# An antibody against a Flavobacteriales nucleotidyltransferase

Target sequence: MELDIRYKQRFANYTKALEQLKKALYYFEENAKNEKNDFLEIIGISVIKSFEFSFELAWNLMKDYATYQGITNVAGSRDAIREAFAMGLINEKNQMIWREMIISRNQSSHTYNQSTATDILKKIKEDYLFAFQDFEEKMKPLSQ

Starting antibody, numbered sequentially along each chain: VH: EVQLQQSGAELVKPGASVKLSCTASGFIFRKYEMHWVKQRPEQGLEWIGRIHLRSGETKYDPKFQGKATITADTSSNSAYLQLSSLTSEDTAVYYCSRSWDYDIIDYWGQGTLVTVSA VL: DIQMTQSPSSLSASLGGKVTITCKASQDVVSRFAWYQHKPGKGPRLLIHYADVLHPGIPSRFSGSGSGRDYSFSISNLEPEDIATYYCLQTFYGVTFGGGTKLEIK

This is the structural model for those sequences.
């Protein structure tokens, strides 16, 4: 029979991770106003880690929901994003943004430096957060 | 620096309509949501609804569906609240406010008093 | 619909004292939760957002805590300017205010 509890629990964890990302970004922006200081770099690392965690939960939520719908063989984040788009969980504009997140996630794990971190932080603020929130809004009614 | 400037007080007759405005400055308007909130004398705050400016979608508290219409004009950085079929129950102060995209309300206008009197 | 139960509806306290106000949501609102101060003739003022994050310019004697369905707000070292009505708000499932708490200084 239906095994939908997994994706609902994943959604709960996703919303918590997203709130942590928002908090971290809020503190980052506030500290940026107060000139450069040692805390800005530390908070920036926190934002990037929160992004990584939120992204992992998001694509696993897409995978769990696909399983609920009877779709199998979702191997990784690229597959999960493709299926989420096909299921109408993300729109066409955001599909490209979600693909960009894969690149940023890989960069944050393998080649971390200040220039890469600055680029990722900008993309989180300007694109990724909006995509995360749009996906959250889509999943809310499905997870009640 | 963030400012939400609301239109002036209104004195209107029962059965009429009124349109209130809220003009924003100091931020990138289209990245936010604009909310309207009602407070009757000696009463608490009641959320009326919001407009999500990136998508143009509106949502209303069920109590205000059919009563309130929220619109926006991104070229003038303005949001509007239209109230129809006014009764004495509509006498209140009406606030506009903003939130970041699907987030918490962080700034409020000064309020607009609407008085419905025969 | 989310119901928000704010307690107490009014309270009196002495200058320099501490007060605590609570809100209970009917469902988990995931700390998408805020506290506001409202004085007559002015728009509400954001004090605390994300349940426990102090808004810029708000004195540290204001604090918030909580998660899930249960949230608390405190003012320590009460000052005359703190006379106001205080509201909680959730924005996860639509938008819902608590009923408000009138604070008086005796």
């Amino acid at each position: 029979m239906e095994l939908d509890i997994r994706y609902k629990q994943r959604f709960a964890n996703y919303t918590k991770a997203l709130e942590q990302l928002k908090k971290a970004l809020y503190y980052f922006e506030e500290n940026a106003k107060n000139e450069k200081n040692d805390f800005l770099e530390i908070i920036g690392i926190s934002v990037i880690k929160s992004f990584e965690f939120s992204f992992e939960l998001a694509w696993n939520l897409m995978k769990d929901y696909a399983t609920y719908q009877g779709i199998t063989n979702v191997a990784g984040s690229r597959d999960a994003i493709r299926e989420a788009f096909a299921m109408g969980l993300i729109n066409e504009k955001n599909q490209m943004i979600w693909r960009e997140m894969i690149i940023s996630r890989n960069q944050s794990s393998h080649t971390y430096n200040q220039s890469t971190a600055t680029d990722i932080l900008k993309k989180i603020k300007e694109d990724y957060l909006f995509a995360f929130q749009d996906f959250e809004e889509k999943m809310k009614p499905l997870s009640q | 620096e963030v400012q939400l400037q609301q239109s002036g007080a209104e004195l209107v007759k029962p059965g009429a309509s009124v349109k209130l405005s809220c003009t924003a400055s100091g931020f990138i308007f289209r990245k936010y949501e604009m909310h309207w909130v009602k407070q009757r004398p000696e009463q608490g705050l009641e959320w009326i609804g919001r407009i999500h400016l990136r998508s143009g979608e509106t949502k209303y508290d069920p109590k205000f569906q059919g009563k309130a219409t929220i619109t926006a004009d991104t070229s003038s950085n303005s949001a509007y609240l239209q109230l129809s079929s006014l009764t004495s129950e509509d006498t209140a102060v009406y606030y506009c406010s903003r939130s970041w995209d699907y987030d918490i309300i962080d700034y409020w206008g000064q309020g607009t008093l609407v008085t419905v009197s025969a | 619909d989310i119901q928000m139960t704010q307690s107490p509806s009014s309270l009196s306290a002495s200058l320099g004292g501490k007060v605590t106000i609570t809100c209970k949501a009917s469902q988990d609102v995931v700390s998408r939760f805020a506290w506001y101060q409202h004085k007559p003739g002015k728009g509400p003022r954001l004090l605390i957002h994300y349940a426990d994050v102090l808004h810029p310019g708000i004195p540290s004697r204001f604090s918030g805590s909580g998660s899930g369905r249960d949230y608390s707000f405190s003012i320590s070292n009460l000052e005359p300017e703190d006379i106001a009505t205080y509201y909680c708000l959730q924005t996860f499932y639509g938008v819902t205010f608590g009923g408000g708490t009138k604070l008086e200084i005796k």

All structures and outcomes here are computed, so every statement about binding is a prediction rather than a measurement.

## Light-chain loops and the target's helices

Problem: Trial 1 changes light leucine 54 to glycine and light phenylalanine 92 to leucine. Leu54 grazes target Tyr26, while Phe92 rests on target Thr15 and Lys140 and hydrogen-bonds to Lys140 through its backbone. Does the target gain a stronger partner?

Solution: No, a far weaker one is predicted, with no reliable bound pose. Losing the ring may cost packing and glycine may loosen its loop, but this trial cannot separate the two.

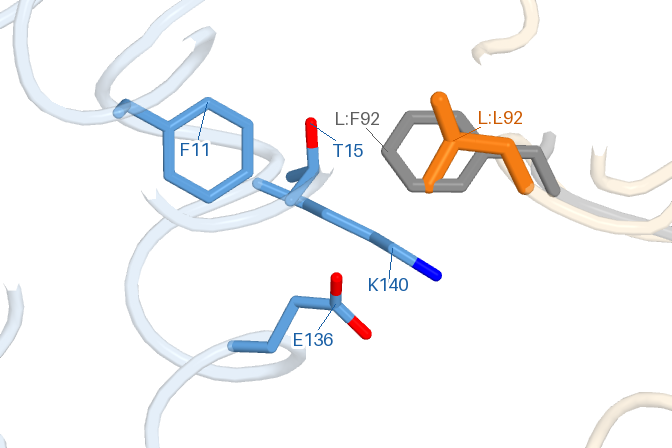
Light phenylalanine 92 to leucine, old side chain gray and new orange, with target Phe11, Thr15, Glu136 and Lys140 in blue. The close-ups each come from a single predicted structure, whose polar contacts are dashed; only those that persist from model to model count as bonds in the text.

Problem: Trial 2 changes heavy threonine 58 to isoleucine and light tyrosine 93 to aspartate. Thr58 has no lasting target contact, and Tyr93 only brushes target Gln144. Does this hurt binding?

Solution: No, it is predicted to help, and both changes carry forward. Ile58 also makes no lasting contact, and Asp93 sits near the like-charged target Glu137, so neither explains the gain directly. Elsewhere, the backbone of heavy Ser55 now bonds to target Lys93, and light Tyr50 gains packing on target Glu19.

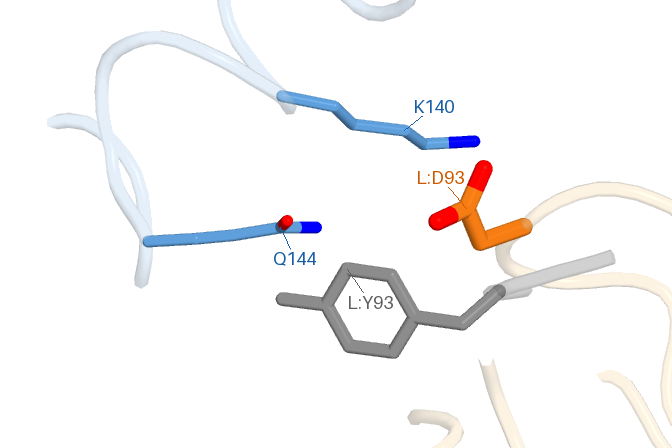
Light tyrosine 93 to aspartate, with target Lys140 and Gln144.

Problem: Trial 3 changes light proline 56 to tyrosine. The proline lies just within reach of target Tyr26 and Glu30. Will this improve or spoil binding?

Solution: It seems to do neither in the model, and the proline stays. Tyr56 packs against target Glu30 and makes a backbone hydrogen bond to target Tyr26, but heavy Asp101 loses its bond to target Gln133. The gains and the loss may cancel.

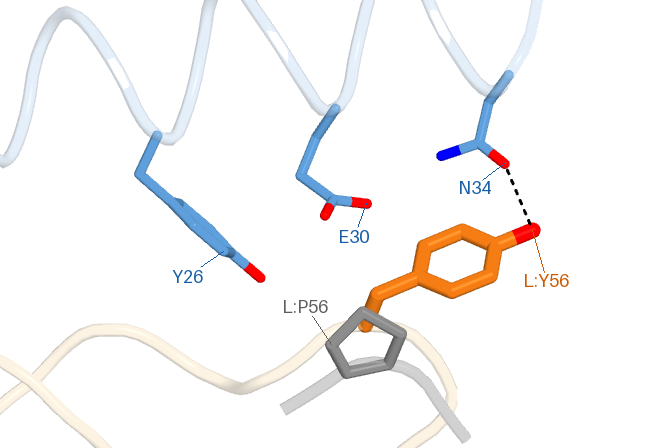
Light proline 56 to tyrosine, with target Tyr26, Glu30 and Asn34.

Problem: Trial 4 changes light valine 30 to leucine and light tyrosine 50 to aspartate. Val30 touches target Lys16, and Tyr50 lies across target Glu19, Lys22, Lys23 and Tyr26. Is this a stronger partner than the best design so far?

Solution: No, it is predicted to be much weaker, and no dependable pose emerges. Aspartate might seem suited to two lysines, but it cannot cover a ring's area and may repel target Glu19. The bulkier Leu30 could share the blame.

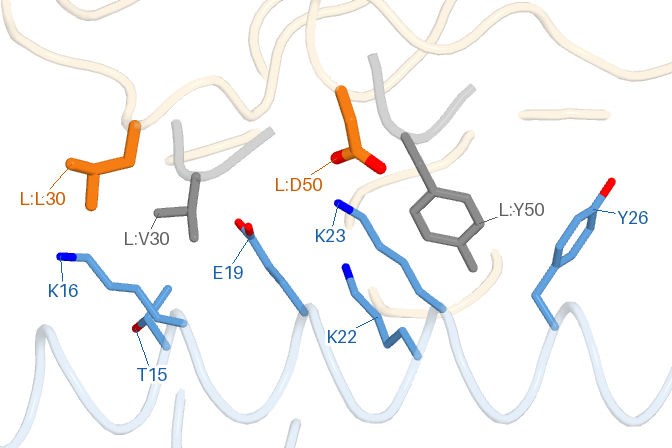
Light tyrosine 50 to aspartate and valine 30 to leucine, with target Thr15, Lys16, Glu19, Lys22, Lys23 and Tyr26.

Problem: Trial 5 changes light phenylalanine 92 to leucine on its own. The ring still sits against target Thr15 and Lys140. Does binding suffer?

Solution: Yes, predicted binding suffers badly, again without a trustworthy pose, so this change alone could account for trial 1. A flat ring probably fits against the lysine's hydrocarbon stem in a way that branched leucine cannot.

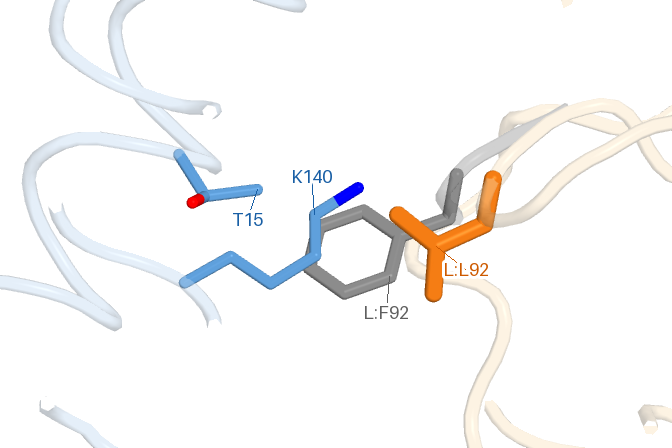
Light phenylalanine 92 to leucine, with target Thr15 and Lys140.

Problem: Trial 6 returns light aspartate 93 to tyrosine, keeping heavy Ile58. The aspartate lies near target Glu137. Does removing that like charge improve or spoil binding?

Solution: It spoils predicted binding. Tyr93 packs on target Lys140, but heavy Asp101 loses its bond to target Gln133. This isolates Asp93 as useful, perhaps because a small acid suits the neighborhood of Lys140, although no salt bridge is seen.

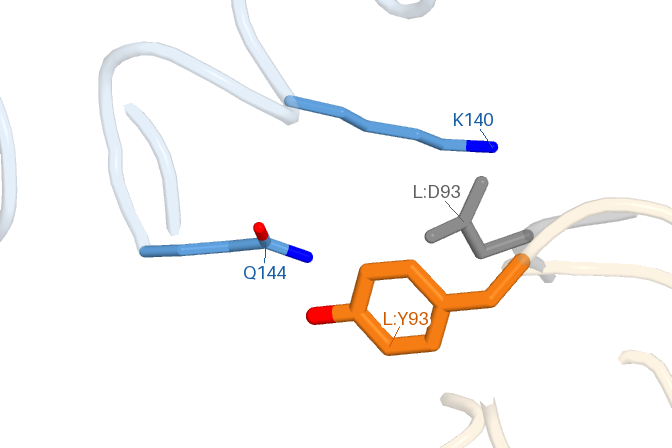
Light aspartate 93 to tyrosine, with target Lys140 and Gln144.

## Heavy-chain loops and the surface around target Phe130

Problem: Trial 7 changes heavy aspartate 101 to glutamine. Asp101 leans on target Leu129, and its backbone bonds to target Gln133. Does this make a stronger partner?

Solution: Yes, a stronger one is predicted, and Gln101 is kept. It packs on target Lys22 as well as Leu129, and its backbone now bonds to Lys22. Heavy Trp100 shifts from target Lys125 to Tyr26. A longer, neutral side chain probably sits more easily against leucine than a charged one does.

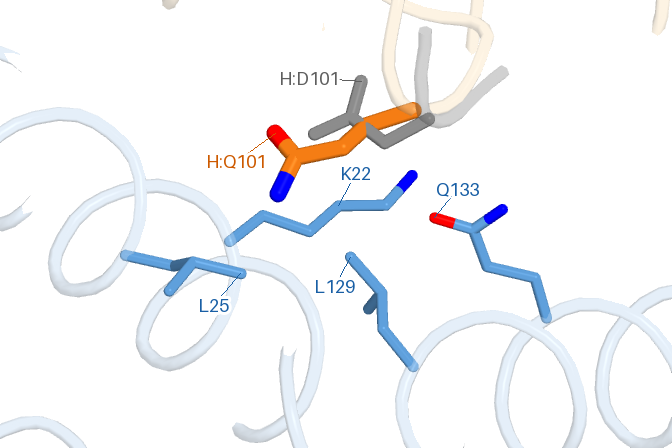
Heavy aspartate 101 to glutamine, with target Lys22, Leu25, Leu129 and Gln133.

Problem: Trial 8 changes heavy serine 55 to threonine and heavy tyrosine 102 to lysine. Ser55 touches target Phe130 and makes a backbone bond to target Lys93, while Tyr102 rests on target Gln133. Is there a cost to binding?

Solution: Yes, the model predicts a loss. Lys102 still meets target Gln133, but Thr55 gives up both serine contacts and only skims Lys93. Threonine's branch may fit the loop poorly, or lysine may be a poor substitute for the ring.

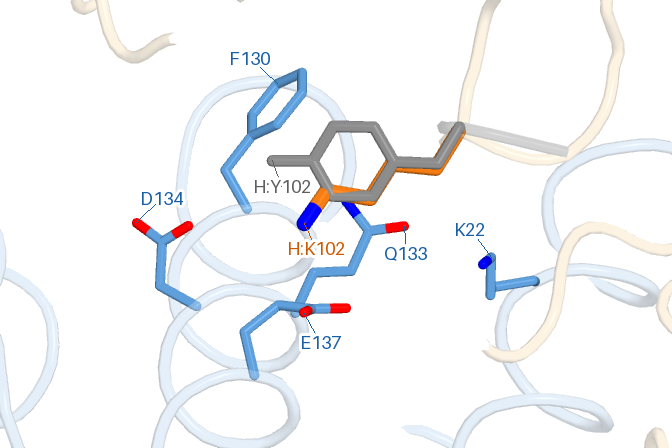
Heavy tyrosine 102 to lysine, with target Lys22, Phe130, Gln133, Asp134 and Glu137.

Problem: Trial 9 changes heavy arginine 54 to glycine and light tyrosine 50 to methionine. Arg54 forms a salt bridge with target Asp127 and bonds to the backbone of target Glu126. Tyr50 spans target Glu19, Lys22, Lys23 and Tyr26. Which way does binding move?

Solution: It weakens in the prediction. Gly54 holds nothing steadily, its neighbor Ser55 lets go of target Lys93 and Phe130, and Met50 covers only target Lys23 and Tyr26. Both sites lose contacts, so both may contribute.

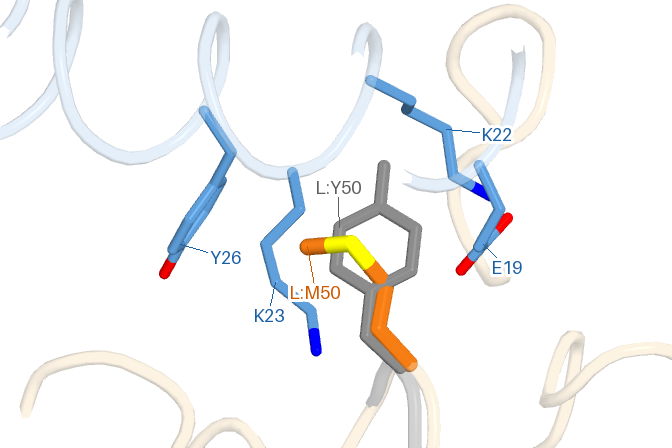
Light tyrosine 50 to methionine, with target Glu19, Lys22, Lys23 and Tyr26.

Problem: Trial 10 changes heavy serine 55 to asparagine and heavy isoleucine 104 to proline. Ser55 meets target Lys93 and Phe130, and Ile104 packs against target Tyr26. Does the target get a stronger partner?

Solution: Yes, according to the model, and both changes carry forward. Asn55 keeps only the Phe130 contact, and Pro104 has no steady contact at all. However, heavy Arg54 and Gln101 now also press on target Phe130, and Gln101 makes a backbone bond to target Gln133. The pair may help by settling the loops around that ring.

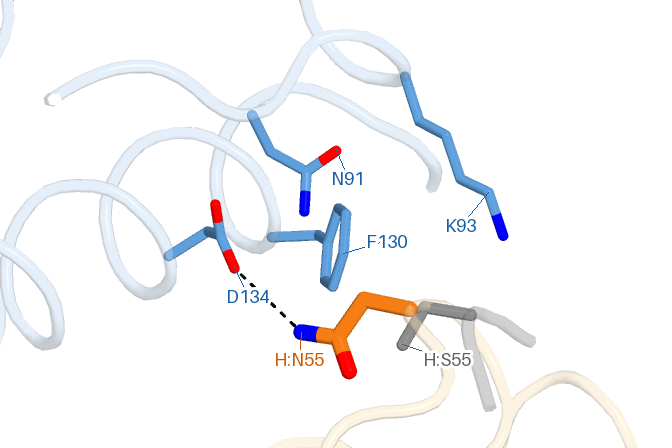
Heavy serine 55 to asparagine, with target Asn91, Lys93, Phe130 and Asp134.

## Contacts along the helix from target Thr15 to Tyr27

Problem: Trial 11 changes heavy arginine 54 to proline and light valine 53 to aspartate. Arg54 engages target Glu126, Asp127 and Phe130, and Val53 nestles against target Lys23, Tyr26 and Tyr27. Does this harm binding?

Solution: Yes, severely in the prediction, which finds no convincing pose. Proline cannot make the salt bridge, and aspartate brings charge to a largely aromatic patch. Either could be responsible.

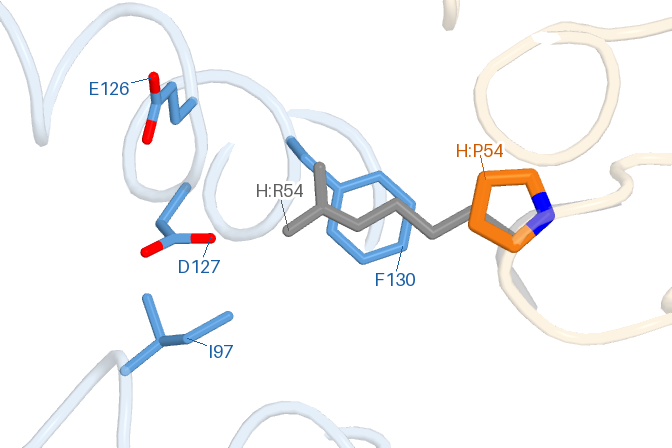
Heavy arginine 54 to proline, laid onto the earlier design's pose, with target Ile97, Glu126, Asp127 and Phe130.

Problem: Trial 12 changes heavy asparagine 55 to glycine and light aspartate 52 to phenylalanine. Asn55 touches target Phe130, and Asp52 forms a salt bridge with target Lys23. Is binding improved or spoiled?

Solution: Predicted binding is badly spoiled, and the pose shifts. Phe52 only grazes target Lys23 and Tyr27, while heavy Gly55 and His52 are both off target Phe130. Losing a hold on each side of the interface probably explains the fall.

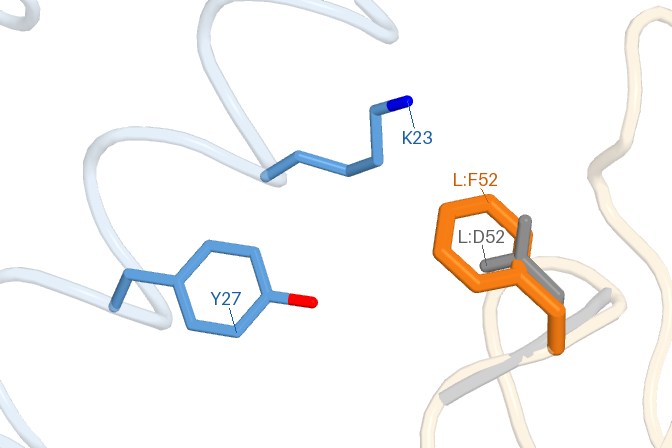
Light aspartate 52 to phenylalanine, with target Lys23 and Tyr27.

Problem: Trial 13 changes light tyrosine 50 to tryptophan and light leucine 54 to alanine. Tyr50 now rests on target Lys22 and Tyr26, and Leu54 just brushes Tyr26. Is the result a stronger partner?

Solution: No, a weaker one is predicted. Trp50 adds a hydrogen bond to target Glu19 and packing on Lys23, and Ala54 remains marginal, but light Val53 loses target Tyr26. The larger ring may displace that neighbor, or alanine may support the loop less well.

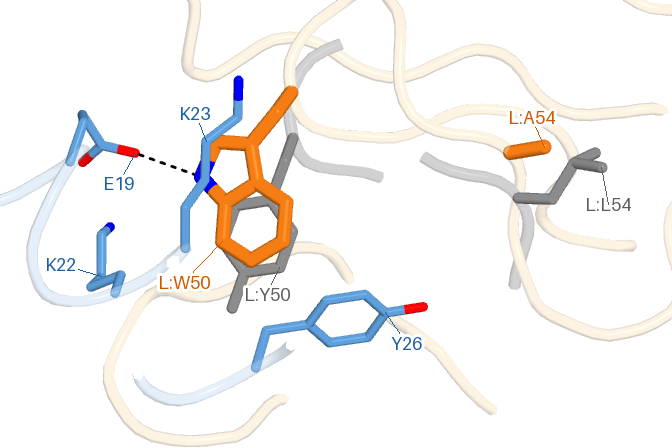
Light tyrosine 50 to tryptophan and leucine 54 to alanine, with target Glu19, Lys22, Lys23 and Tyr26.

Problem: Trial 14 changes light serine 31 to leucine and light phenylalanine 92 to tyrosine. Ser31 hardly reaches target Glu19, and Phe92 holds target Thr15 and Lys140. Does binding suffer?

Solution: Yes, the predicted loss is large. Tyr92 keeps the old contacts, Leu31 packs on target Glu19, and the heavy chain gains polar contacts, although light Val53 leaves target Tyr27. The contacts do not explain so large a drop.

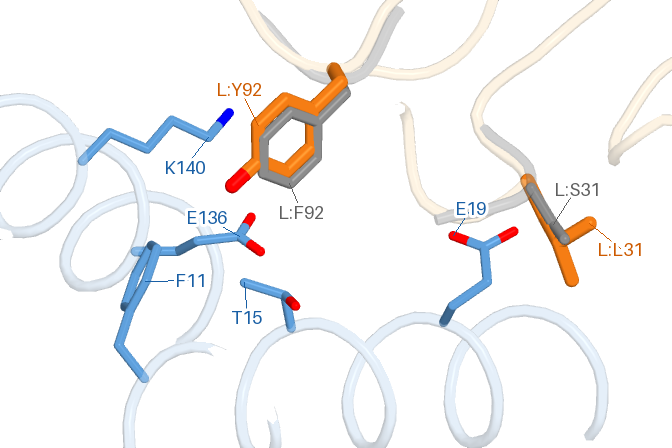
Light phenylalanine 92 to tyrosine and serine 31 to leucine, with target Phe11, Thr15, Glu19, Glu136 and Lys140.

Problem: Trial 15 changes light arginine 32 to lysine and light histidine 49 to tyrosine. Arg32 forms salt bridges with target Glu19 and Glu136 and bonds to the backbone of target Thr15. His49, in the framework, both packs on and hydrogen-bonds to target Tyr26. Do these swaps improve or spoil binding?

Solution: They greatly spoil predicted binding, and the antibody shifts position. Of those partners, Lys32 keeps only Glu19, and Tyr49 packs on Tyr26 without the hydrogen bond. Lysine probably cannot link several groups as arginine's broad tip does, though either change may matter.

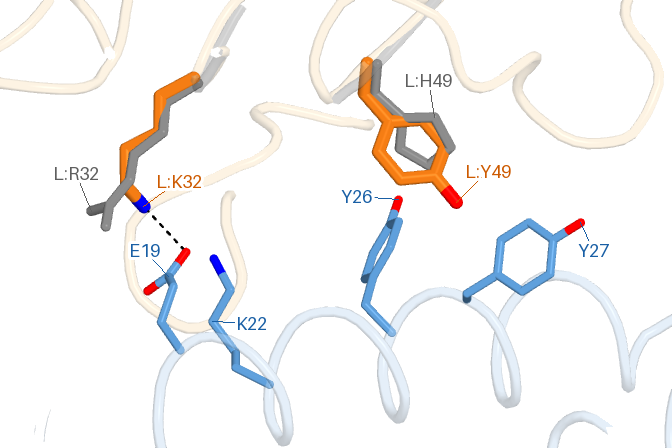
Light arginine 32 to lysine and histidine 49 to tyrosine, the old binder laid onto the new pose, with target Glu19, Lys22, Tyr26 and Tyr27.

Problem: Trial 16 changes light valine 30 to serine and light aspartate 52 to serine. Val30 sits on target Thr15 and Lys16, and Asp52 pairs with target Lys23. Does this give a stronger partner?

Solution: No, the model makes it weaker. Both serines only skim the target, probably because one lacks valine's nonpolar bulk and the other lacks aspartate's charge.

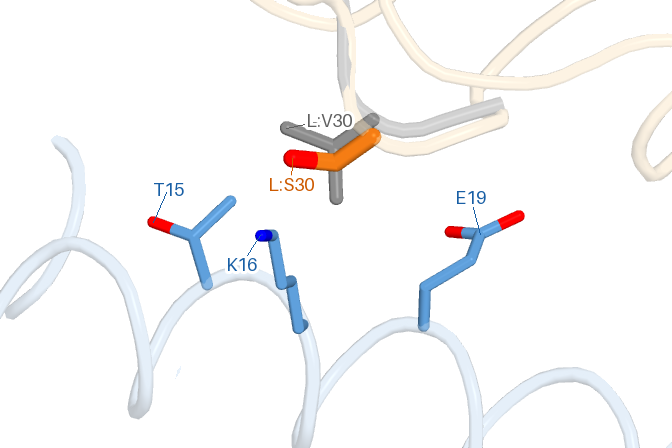
Light valine 30 to serine, with target Thr15, Lys16 and Glu19.

## The heavy chain at target Phe130 and Gln133

Problem: Trial 17 returns heavy asparagine 55 to serine and heavy glutamine 101 to aspartate. Both residues pack on target Phe130, and the Gln101 backbone bonds to target Gln133. Does this hurt binding?

Solution: Yes, predicted binding falls sharply, with no reliable pose. Ser55 and Asp101 were tolerated alongside heavy Ile104, which suggests that Pro104 works only with one or both of the newer residues.

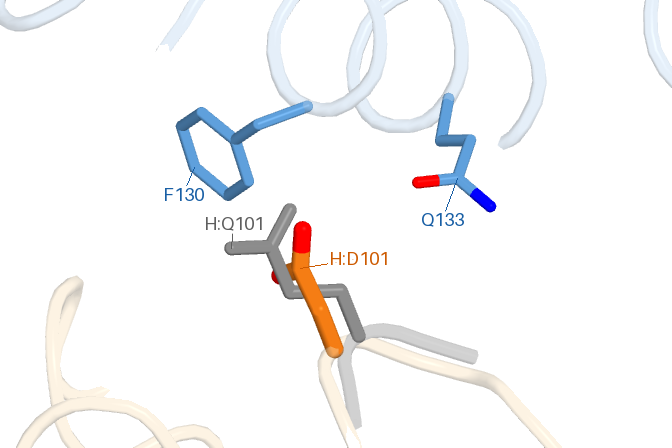
Heavy glutamine 101 to aspartate, laid onto the earlier design's pose, with target Phe130 and Gln133.

## What this target wants from a binder

The best design overall comes from trial 10 and is predicted to bind far better than the start. It carries heavy Asn55, Ile58, Gln101 and Pro104, and light Asp93.

Its sequence: VH: EVQLQQSGAELVKPGASVKLSCTASGFIFRKYEMHWVKQRPEQGLEWIGRIHLRNGEIKYDPKFQGKATITADTSSNSAYLQLSSLTSEDTAVYYCSRSWQYDPIDYWGQGTLVTVSA VL: DIQMTQSPSSLSASLGGKVTITCKASQDVVSRFAWYQHKPGKGPRLLIHYADVLHPGIPSRFSGSGSGRDYSFSISNLEPEDIATYYCLQTFDGVTFGGGTKLEIK

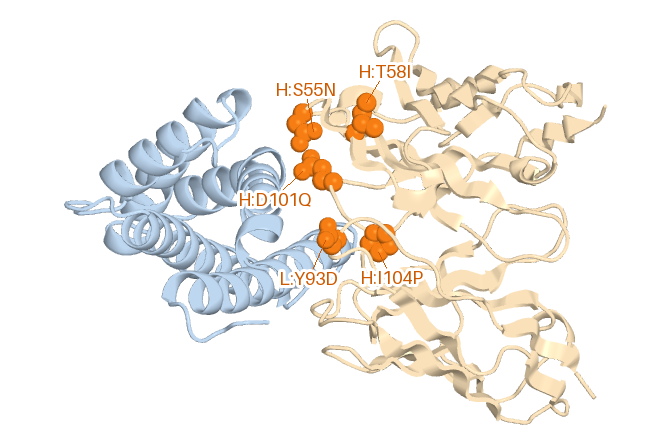
The whole final complex, target pale blue and binder pale orange, with side chains that differ from the start as orange spheres.

The predictions favor surrounding target Phe130 with heavy His52, Arg54, Asn55 and a neutral Gln101, with heavy Tyr102 resting on target Gln133. On the light chain, they favor phenylalanine at 92 against target Thr15 and Lys140, a small acid at 93, and compact valines at 30 and 53. Light His49 and Tyr50 cover target Tyr26.

They also favor keeping the charge pairs: heavy Arg54 with target Asp127, heavy Asp103 with target Lys22, light Asp52 with target Lys23, and light Arg32 with target Glu19 and Glu136.

The clearest things to avoid are leucine at light 92 and, less severely, tyrosine at light 93. Evidence from paired changes also argues against acids at light 50 or 53, removing salt bridges, and keeping heavy Pro104 without Asn55 and Gln101. Extra contacts alone do not ensure better predicted binding.